# Shaping a minibinder for a HIT family hydrolase

A tryptophan, the bulkiest of the amino acids, sits on a strand near the start of this target's chain. The target is a diadenosine tetraphosphate (Ap4A) hydrolase, or another HIT family hydrolase, from Marinomonas fungiae, and the sequence may cover only one domain.

Target sequence: MFELDAVLERDSVWVGDFPLCQLRLINNRKAPWFILVPKCEEVEEIHHLDQEERVQLMAESCLVAETMQDIFSPDKLNVAAIGNKVRQLHLHHVARFESDECWPEPVWGKMTQEVYSEEELASILQKVTGLLADDLVTAYK

Starting minibinder, 90 residues: MKTREERLARLARFEAIAAELNERLEEIREEEGMEEPITVYQIGEVEGVFEFAYVVGGKSYPFIYRNPDGSNPPNIEEVVDDIMELVREQ

Modelled complex:
Amino acid sequence: MFELDAVLERDSVWVGDFPLCQLRLINNRKAPWFILVPKCEEVEEIHHLDQEERVQLMAESCLVAETMQDIFSPDKLNVAAIGNKVRQLHLHHVARFESDECWPEPVWGKMTQEVYSEEELASILQKVTGLLADDLVTAYK
Amino acid sequence: MKTREERLARLARFEAIAAELNERLEEIREEEGMEEPITVYQIGEVEGVFEFAYVVGGKSYPFIYRNPDGSNPPNIEEVVDDIMELVREQ
Repeated sequence: MFELDAVLERDSVWVGDFPLCQLRLINNRKAPWFILVPKCEEVEEIHHLDQEERVQLMAESCLVAETMQDIFSPDKLNVAAIGNKVRQLHLHHVARFESDECWPEPVWGKMTQEVYSEEELASILQKVTGLLADDLVTAYK
Repeated sequence: MKTREERLARLARFEAIAAELNERLEEIREEEGMEEPITVYQIGEVEGVFEFAYVVGGKSYPFIYRNPDGSNPPNIEEVVDDIMELVREQ
């Protein structure tokens, strides 16, 4: 049974589900920062996924990247899997600006947290889900 | 697959609905003296089913809504009433 790591749940906000991954927003208003968490048991590294899953992960990652480019117009995107503290596989996507707190350094281990307001969260989540509505899995009842 | 232009137009429609909902939510929050902000956004819409999420306490909670007659657009007052009931149950 897939179970989201407690640290990831604490530090991020659910955005929506793709066929393979949960999409989540890291709760830090200093940088638009999303993670994809494959809904797979005991997966810690990309190579633990099978070949079809790896292809799907890259497709979902590219959709996130395209969406982030459209919404935030960043100077660069940083994409990484860094599991030294949280071993569950989660693929980071960070919008980087030459004006951001850490430029040109990576954000990991350097950027301090400021949480979003409720209005900021709703605005970002609206833009992302609206653009990804064809790709996110919806539930009907 | 929808074109980029179609996706942007859809986002604009979702933002317009969310704006109406948020205006009404803020009015109710003020009238009832609630301190915690509540906001909403629209996730999707398929065949008269509207997918939303409300944001409260730094968390996002999805829910669905359908007009009794299956029509568009969603009934603003009914969606707001549903959100307030969900929030009060937390």

None of these binders has been made or tested, and all structures and binding effects are computed predictions. Mutations are always in the binder. Each variant is compared with the parent sequence, meaning the best design so far.

## The binder's strands

If we swap in Q42→R on the first strand, does the binder hold onto the target any differently?

Prediction: Yes, its hold weakens. Arginine replaces a neutral amide with a longer, positively charged side chain. Neither the starting design nor this variant can be placed reliably on the target, so no contact explains the drop.

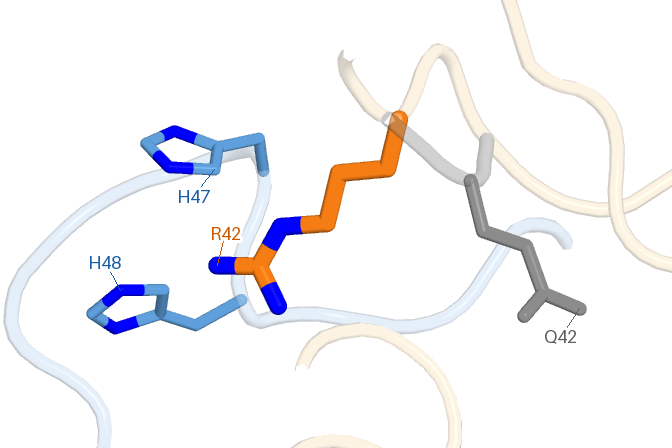
Q42→R near target H47 and H48, with the old binder overlaid on the new pose, the old side chain in gray, the new in orange and target residues in blue. Here and below, any dashes link polar atoms that lie close in one sampled model; the text follows the consensus of the predictions, so the two can differ.

Would A53→Q, on the second strand, leave the binder binding any differently from the parent sequence?

Prediction: Yes, more weakly. Glutamine needs more room than alanine and adds a polar tip, but the binder's placement is too uncertain to say whether either matters.

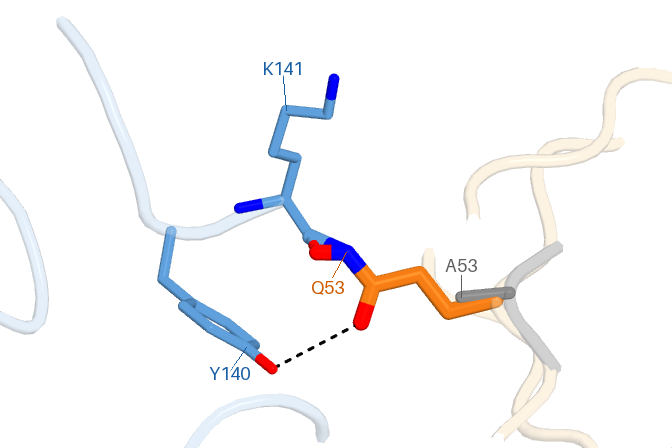
A53→Q near target Y140 and K141, with the old binder overlaid on the new pose.

Does the Y41→Q + E51→N variant bind more tightly than the parent sequence?

Prediction: No, binding is weaker. The first strand loses an aromatic ring and the second a negative charge. With no dependable complex, the cause stays open.

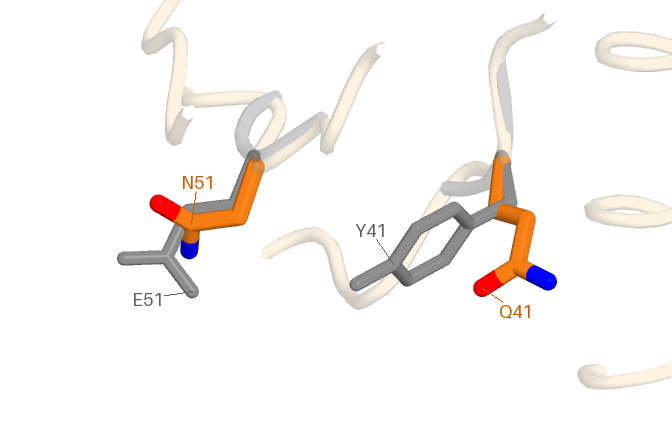
Y41→Q + E51→N, with the old binder overlaid on the new pose and no target residue close enough to show.

Does S60→E + I64→L, both on the third strand, improve binding?

Prediction: No, it is a step back. One mutation adds a negative charge and the other moves the branch point of a nonpolar side chain. Neither position has an identifiable target partner before or after.

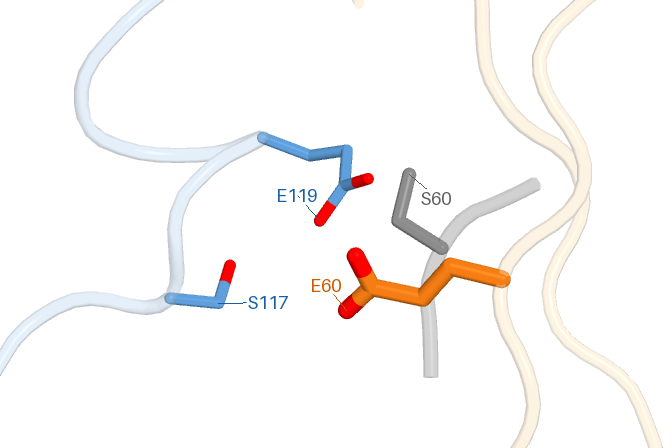
S60→E near target S117 and E119, with the old binder overlaid on the new pose.

## The first helix and the sheet

Does R7→Y strengthen the binder's hold on the target?

Prediction: No, binding gets weaker. The first helix trades a flexible, charged hydrogen-bond donor for a rigid ring, and the binder still finds no clear site.

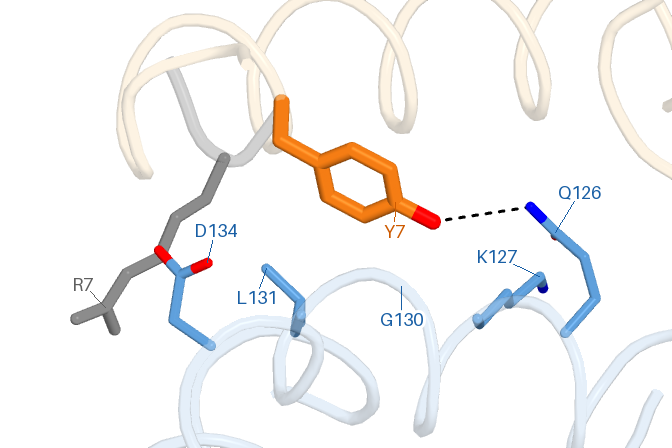
R7→Y near target Q126, K127, L131 and D134.

Is Y41→H + I43→F likely to strengthen binding?

Prediction: No, it probably weakens it. On the first strand, one ring becomes smaller and more polar while a second appears two positions along. The docking remains unresolved, and neither mutation can be singled out.

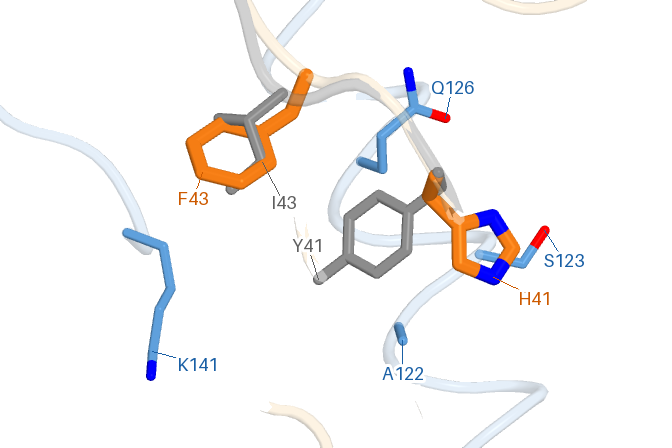
Y41→H + I43→F near target A122, Q126 and K141, with the old binder overlaid on the new pose.

With T39→S + I43→K swapped in, does the binder hold on any differently?

Prediction: Yes, it holds less well. The first strand gives up two beta-branched residues, a type that generally suits strands. That may cost stability, though there are no trustworthy contacts to clarify the result.

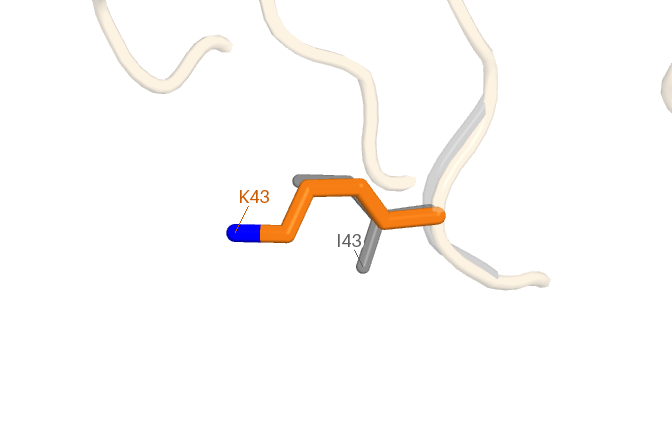
I43→K, with the old binder overlaid on the new pose and no target residue close enough to show.

Would E15→Y + V55→L change how the binder binds?

Prediction: Yes, it binds more weakly. The first helix exchanges an acid for a ring, and the second strand gains a little bulk. The added nonpolar surface yields no convincing interface.

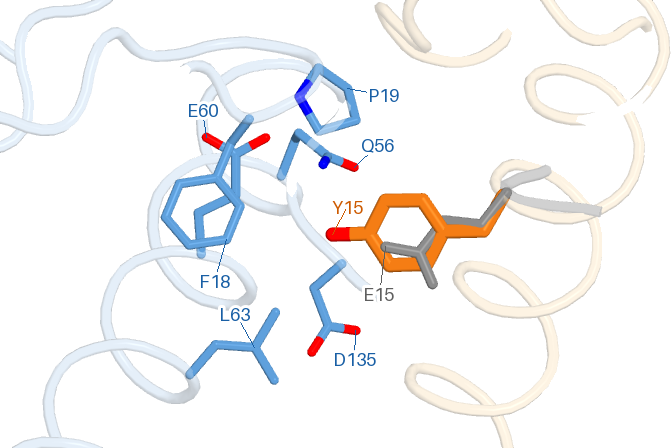
E15→Y near target F18, P19, E60 and L63, with the old binder overlaid on the new pose.

Does the R10→Y variant bind more tightly than the parent sequence?

Prediction: No, less tightly. As at binder position 7, tyrosine removes a positive charge from the first helix without settling the binder anywhere on the target.

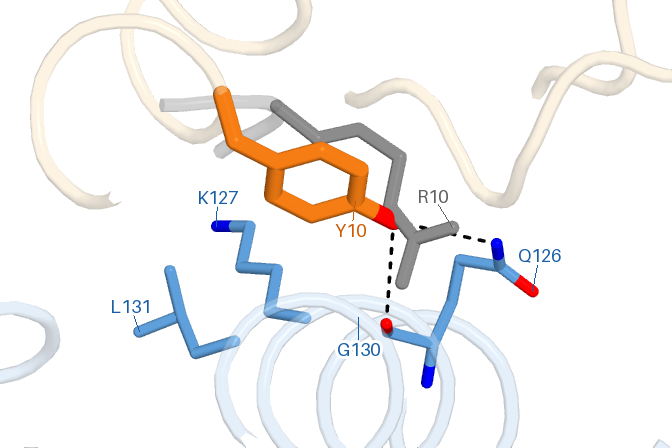
R10→Y near target Q126, K127, G130 and L131.

## The loops and the start of the helix

Does G57→A represent an improvement in binding?

Prediction: No, a regression. Alanine restricts the backbone shapes open to this loop glycine, which might strain the turn. The uncertain placement offers no firmer explanation.

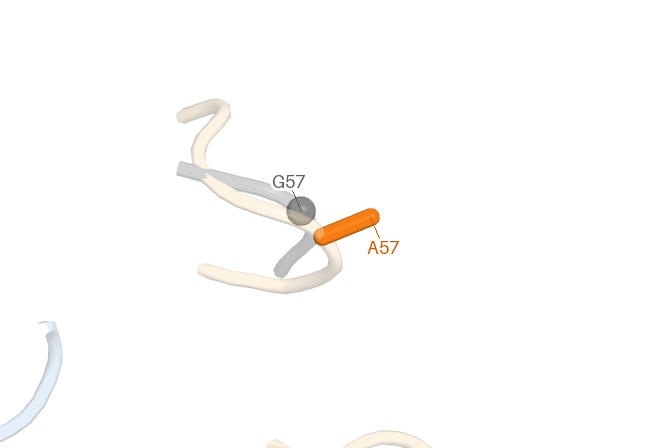
G57→A, with the old binder overlaid on the new pose and no target residue close enough to show.

Does K2→Y strengthen the binder's hold?

Prediction: No, the hold loosens. A ring replaces a positive charge in the loop ahead of the first helix, with no discernible target contact for either. The starting design is still the parent sequence.

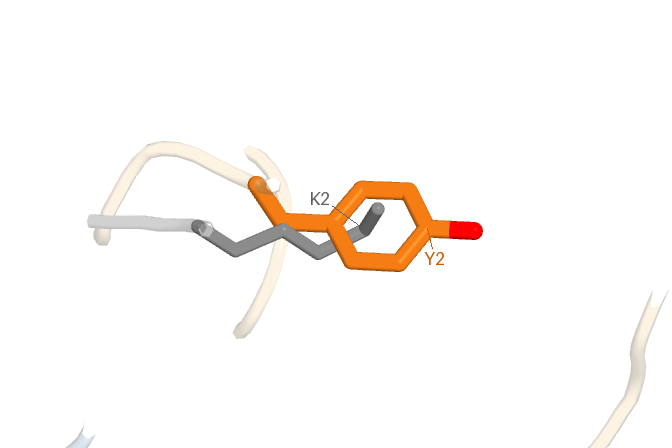
K2→Y, with the old binder overlaid on the new pose and no target residue close enough to show.

Is R4→L, early in the first helix, likely to strengthen binding?

Prediction: Yes, and by a large margin. The binder now takes up a well-defined position, with its L4 resting against D70 on a target helix.

Arginine might seem the natural partner for an aspartate, yet the design carrying R4 has no reliable interface. Leucine is shorter, uncharged and comfortable in a helix, so it may fit against the carbon atoms of D70 and let the rest of the helix lie close to the target. One small contact hardly explains so large a gain, which probably reflects the whole binder settling into place. R4→L is carried forward in the new parent sequence.

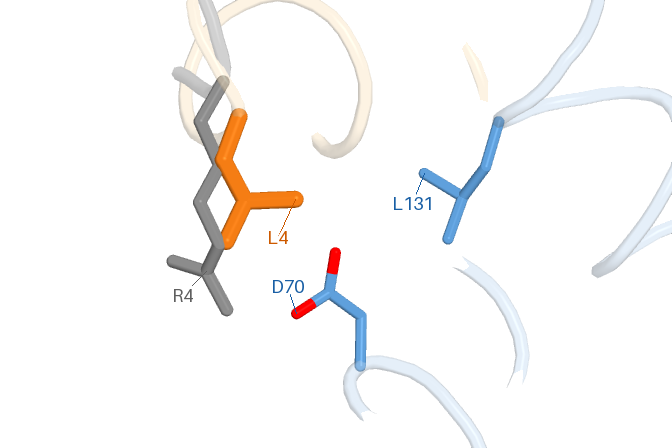
R4→L beside target D70 and L131.

If we swap in I38→V + V56→L, does the binder hold on any differently?

Prediction: Yes, it holds on better. Binder position 38, in a loop, makes no lasting target contact with either side chain. Position 56, on the second strand, only grazes target E118 as valine or as leucine.

The contacts therefore do not explain the gain. These small changes in nonpolar bulk may adjust the binder's own packing, but neither can take the credit alone. Both join L4 in the parent sequence.

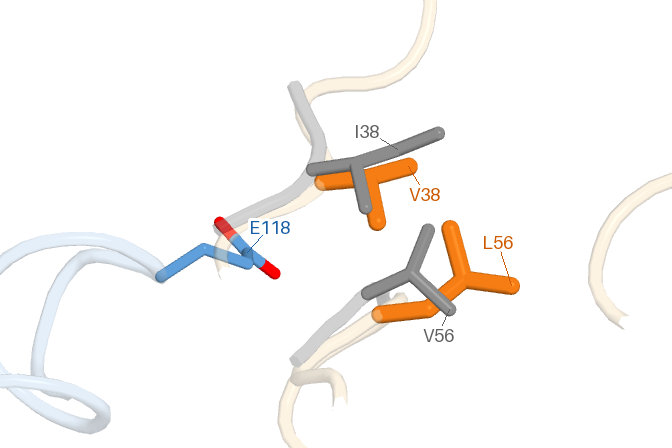
V56→L + I38→V, shown with target E118.

## The helix and strand faces

Would L4→R + Q42→R leave the binder binding any differently from the parent sequence?

Prediction: Yes, far more weakly. In the parent sequence, binder L4 lies against target D70, and Q42 makes a backbone hydrogen bond to target Q126. The variant no longer docks reliably. Undoing R4→L is a plausible cause, though Q42→R also hurt the starting design and may contribute.

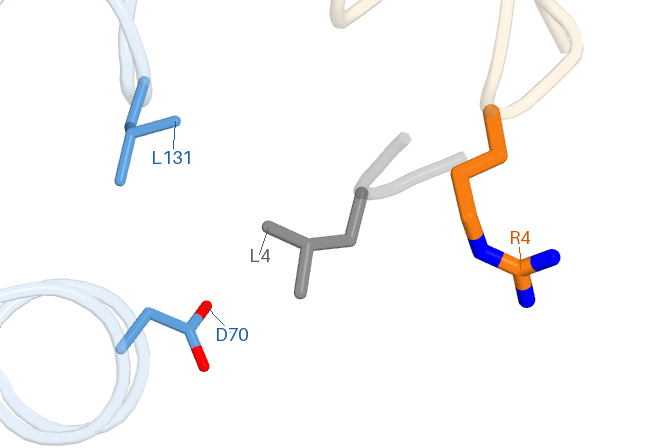
L4→R near target D70 and L131, with the variant overlaid on the earlier design's pose.

Does the Y41→V + Q42→R variant bind more tightly than the parent sequence?

Prediction: No, binding is much weaker. Binder Y41 spreads its ring over A122, L125 and Q126 on a target helix, while its neighbor Q42 forms the backbone hydrogen bond. After the mutations, the binder has no clear position. Valine is probably too small to cover the same patch, but its effect cannot be separated from that of the arginine.

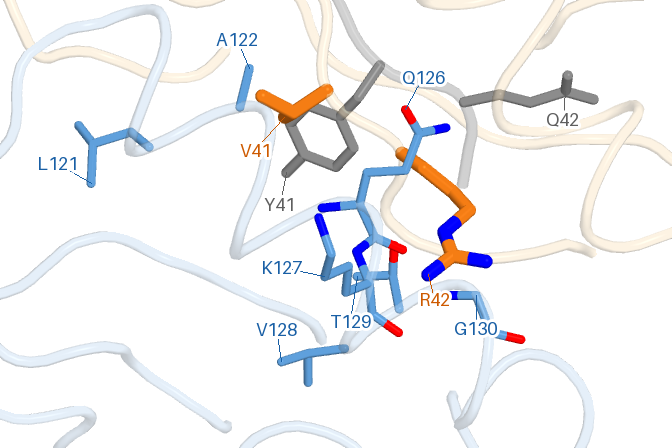
Y41→V + Q42→R near target A122, Q126 and T129, with the variant overlaid on the earlier design's pose.

Does L11→F, in the first helix, improve binding?

Prediction: No, it is a major regression. Binder L11 nestles against target Q126, K127 and L131, and with phenylalanine the defined binding arrangement disappears. Both side chains are nonpolar, so the likely problem is shape: a broad, rigid ring may not fit where leucine does.

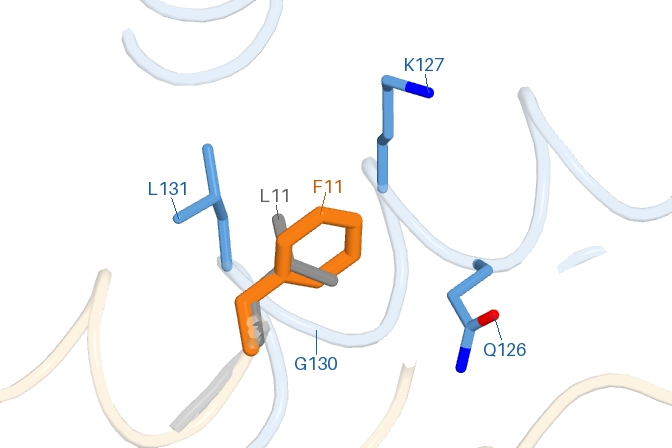
L11→F near target Q126, K127 and L131, with the variant overlaid on the earlier design's pose.

Does V46→E + A53→Q strengthen the binder's hold?

Prediction: No, binding gets far weaker. Binder V46, on the first strand, leans on target Y140, whereas A53 has no consistent target partner. The variant cannot be placed with confidence. Glutamate is plausibly a poor substitute against an aromatic ring, and glutamine could disturb the binder's sheet, so either or both may be responsible.

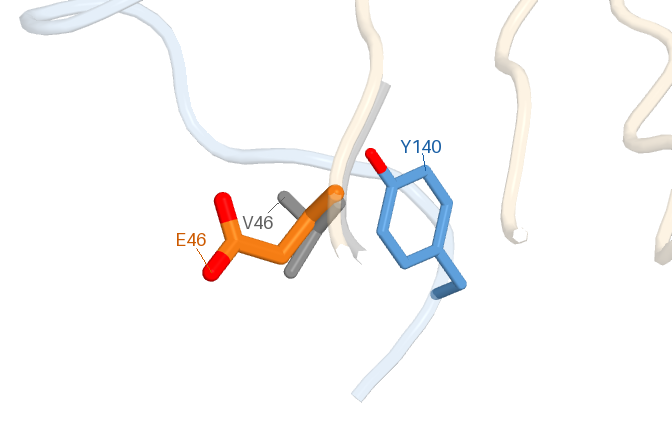
V46→E near target Y140, with the variant overlaid on the earlier design's pose.

Is Q42→R + A53→Q likely to strengthen binding?

Prediction: No, it probably weakens it greatly. The binder loses its settled position, including the backbone hydrogen bond between its Q42 and target Q126. A53 has no steady contact to lose. Each mutation alone also set back the starting design. Their larger side chains may crowd the sheet or the interface, though their shares in this loss are unknown.

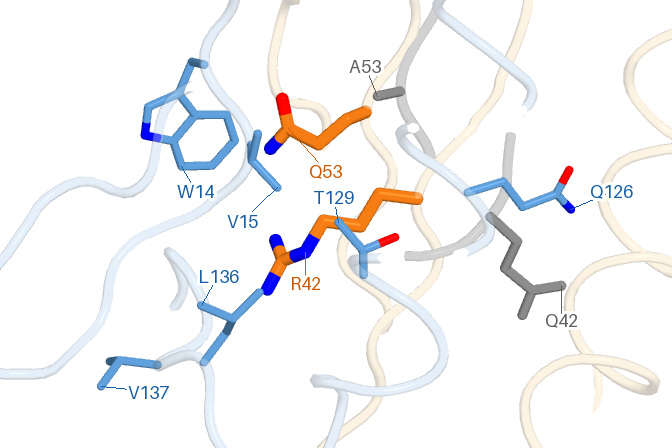
Q42→R + A53→Q near target W14, Q126, T129 and L136.

With L8→R + L56→V swapped in, does the binder hold on any differently?

Prediction: Yes, its hold weakens. Binder position 8, on the first helix, gives up packing against target L131 and forms a salt bridge with target D70. Position 56 still only brushes target E118, and elsewhere binder I64 loses touch with target A139.

The salt bridge evidently does not make up for the other changes, perhaps because exposed charge pairs compete with water. L56→V also reverses half of an earlier favorable pair, so the loss cannot be assigned to arginine alone.

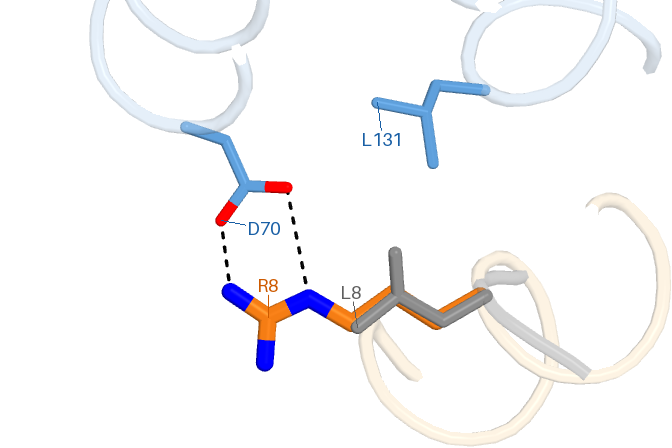
L8→R beside target D70 and L131.

## What this target wants

The best design overall carries R4→L + I38→V + V56→L. It is predicted to bind far better than the starting design, through a confidently modelled interface.

Final sequence: MKTLEERLARLARFEAIAAELNERLEEIREEEGMEEPVTVYQIGEVEGVFEFAYVLGGKSYPFIYRNPDGSNPPNIEEVVDDIMELVREQ

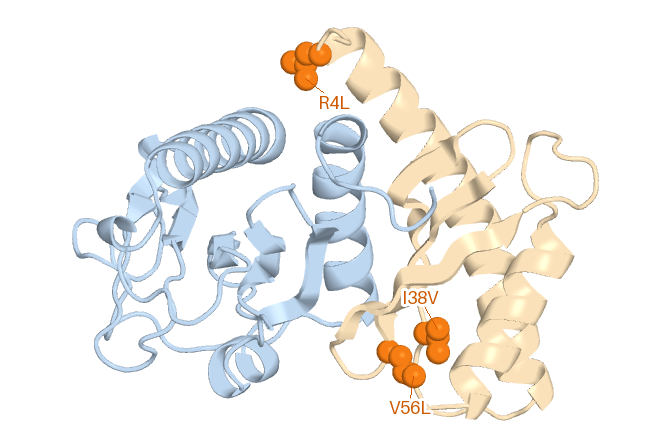
The final complex, with the target in pale blue, the binder in pale orange and the side chains that differ from the start as orange spheres.

On the binder's first helix, the predictions favor leucine at position 4 against target D70, at 8 against L131, and at 11 against Q126, K127 and L131. Polar residues complete this face. Binder R7 packs against target L131 and hydrogen-bonds to its backbone, R10 forms a salt bridge with target D134, and E15 rests on target Q126.

On the sheet, they favor a broad ring at binder position 41 over target A122, L125 and Q126, with Q42 kept beside it. Nonpolar side chains cover the target's aromatics: binder I43 and P62 meet the tryptophan, W14, while V46, V49 and I64 meet Y140. Binder P37, T39 and V55 cover the target patch formed by E118, L121 and A122, and G57 and G58 make backbone hydrogen bonds to E118. Many of these residues are never varied in the docked design, so their importance is inferred from the model.

The predictions disfavor arginine at binder position 4 and phenylalanine at 11. Every variant with arginine at 42 or glutamine at 53 also fares worse. Shrinking Y41 or putting a charge at 8 or 46 looks unfavorable too, though the evidence comes only from paired mutations. Overall, the predictions favor closely fitted nonpolar side chains, even beside a charged target residue.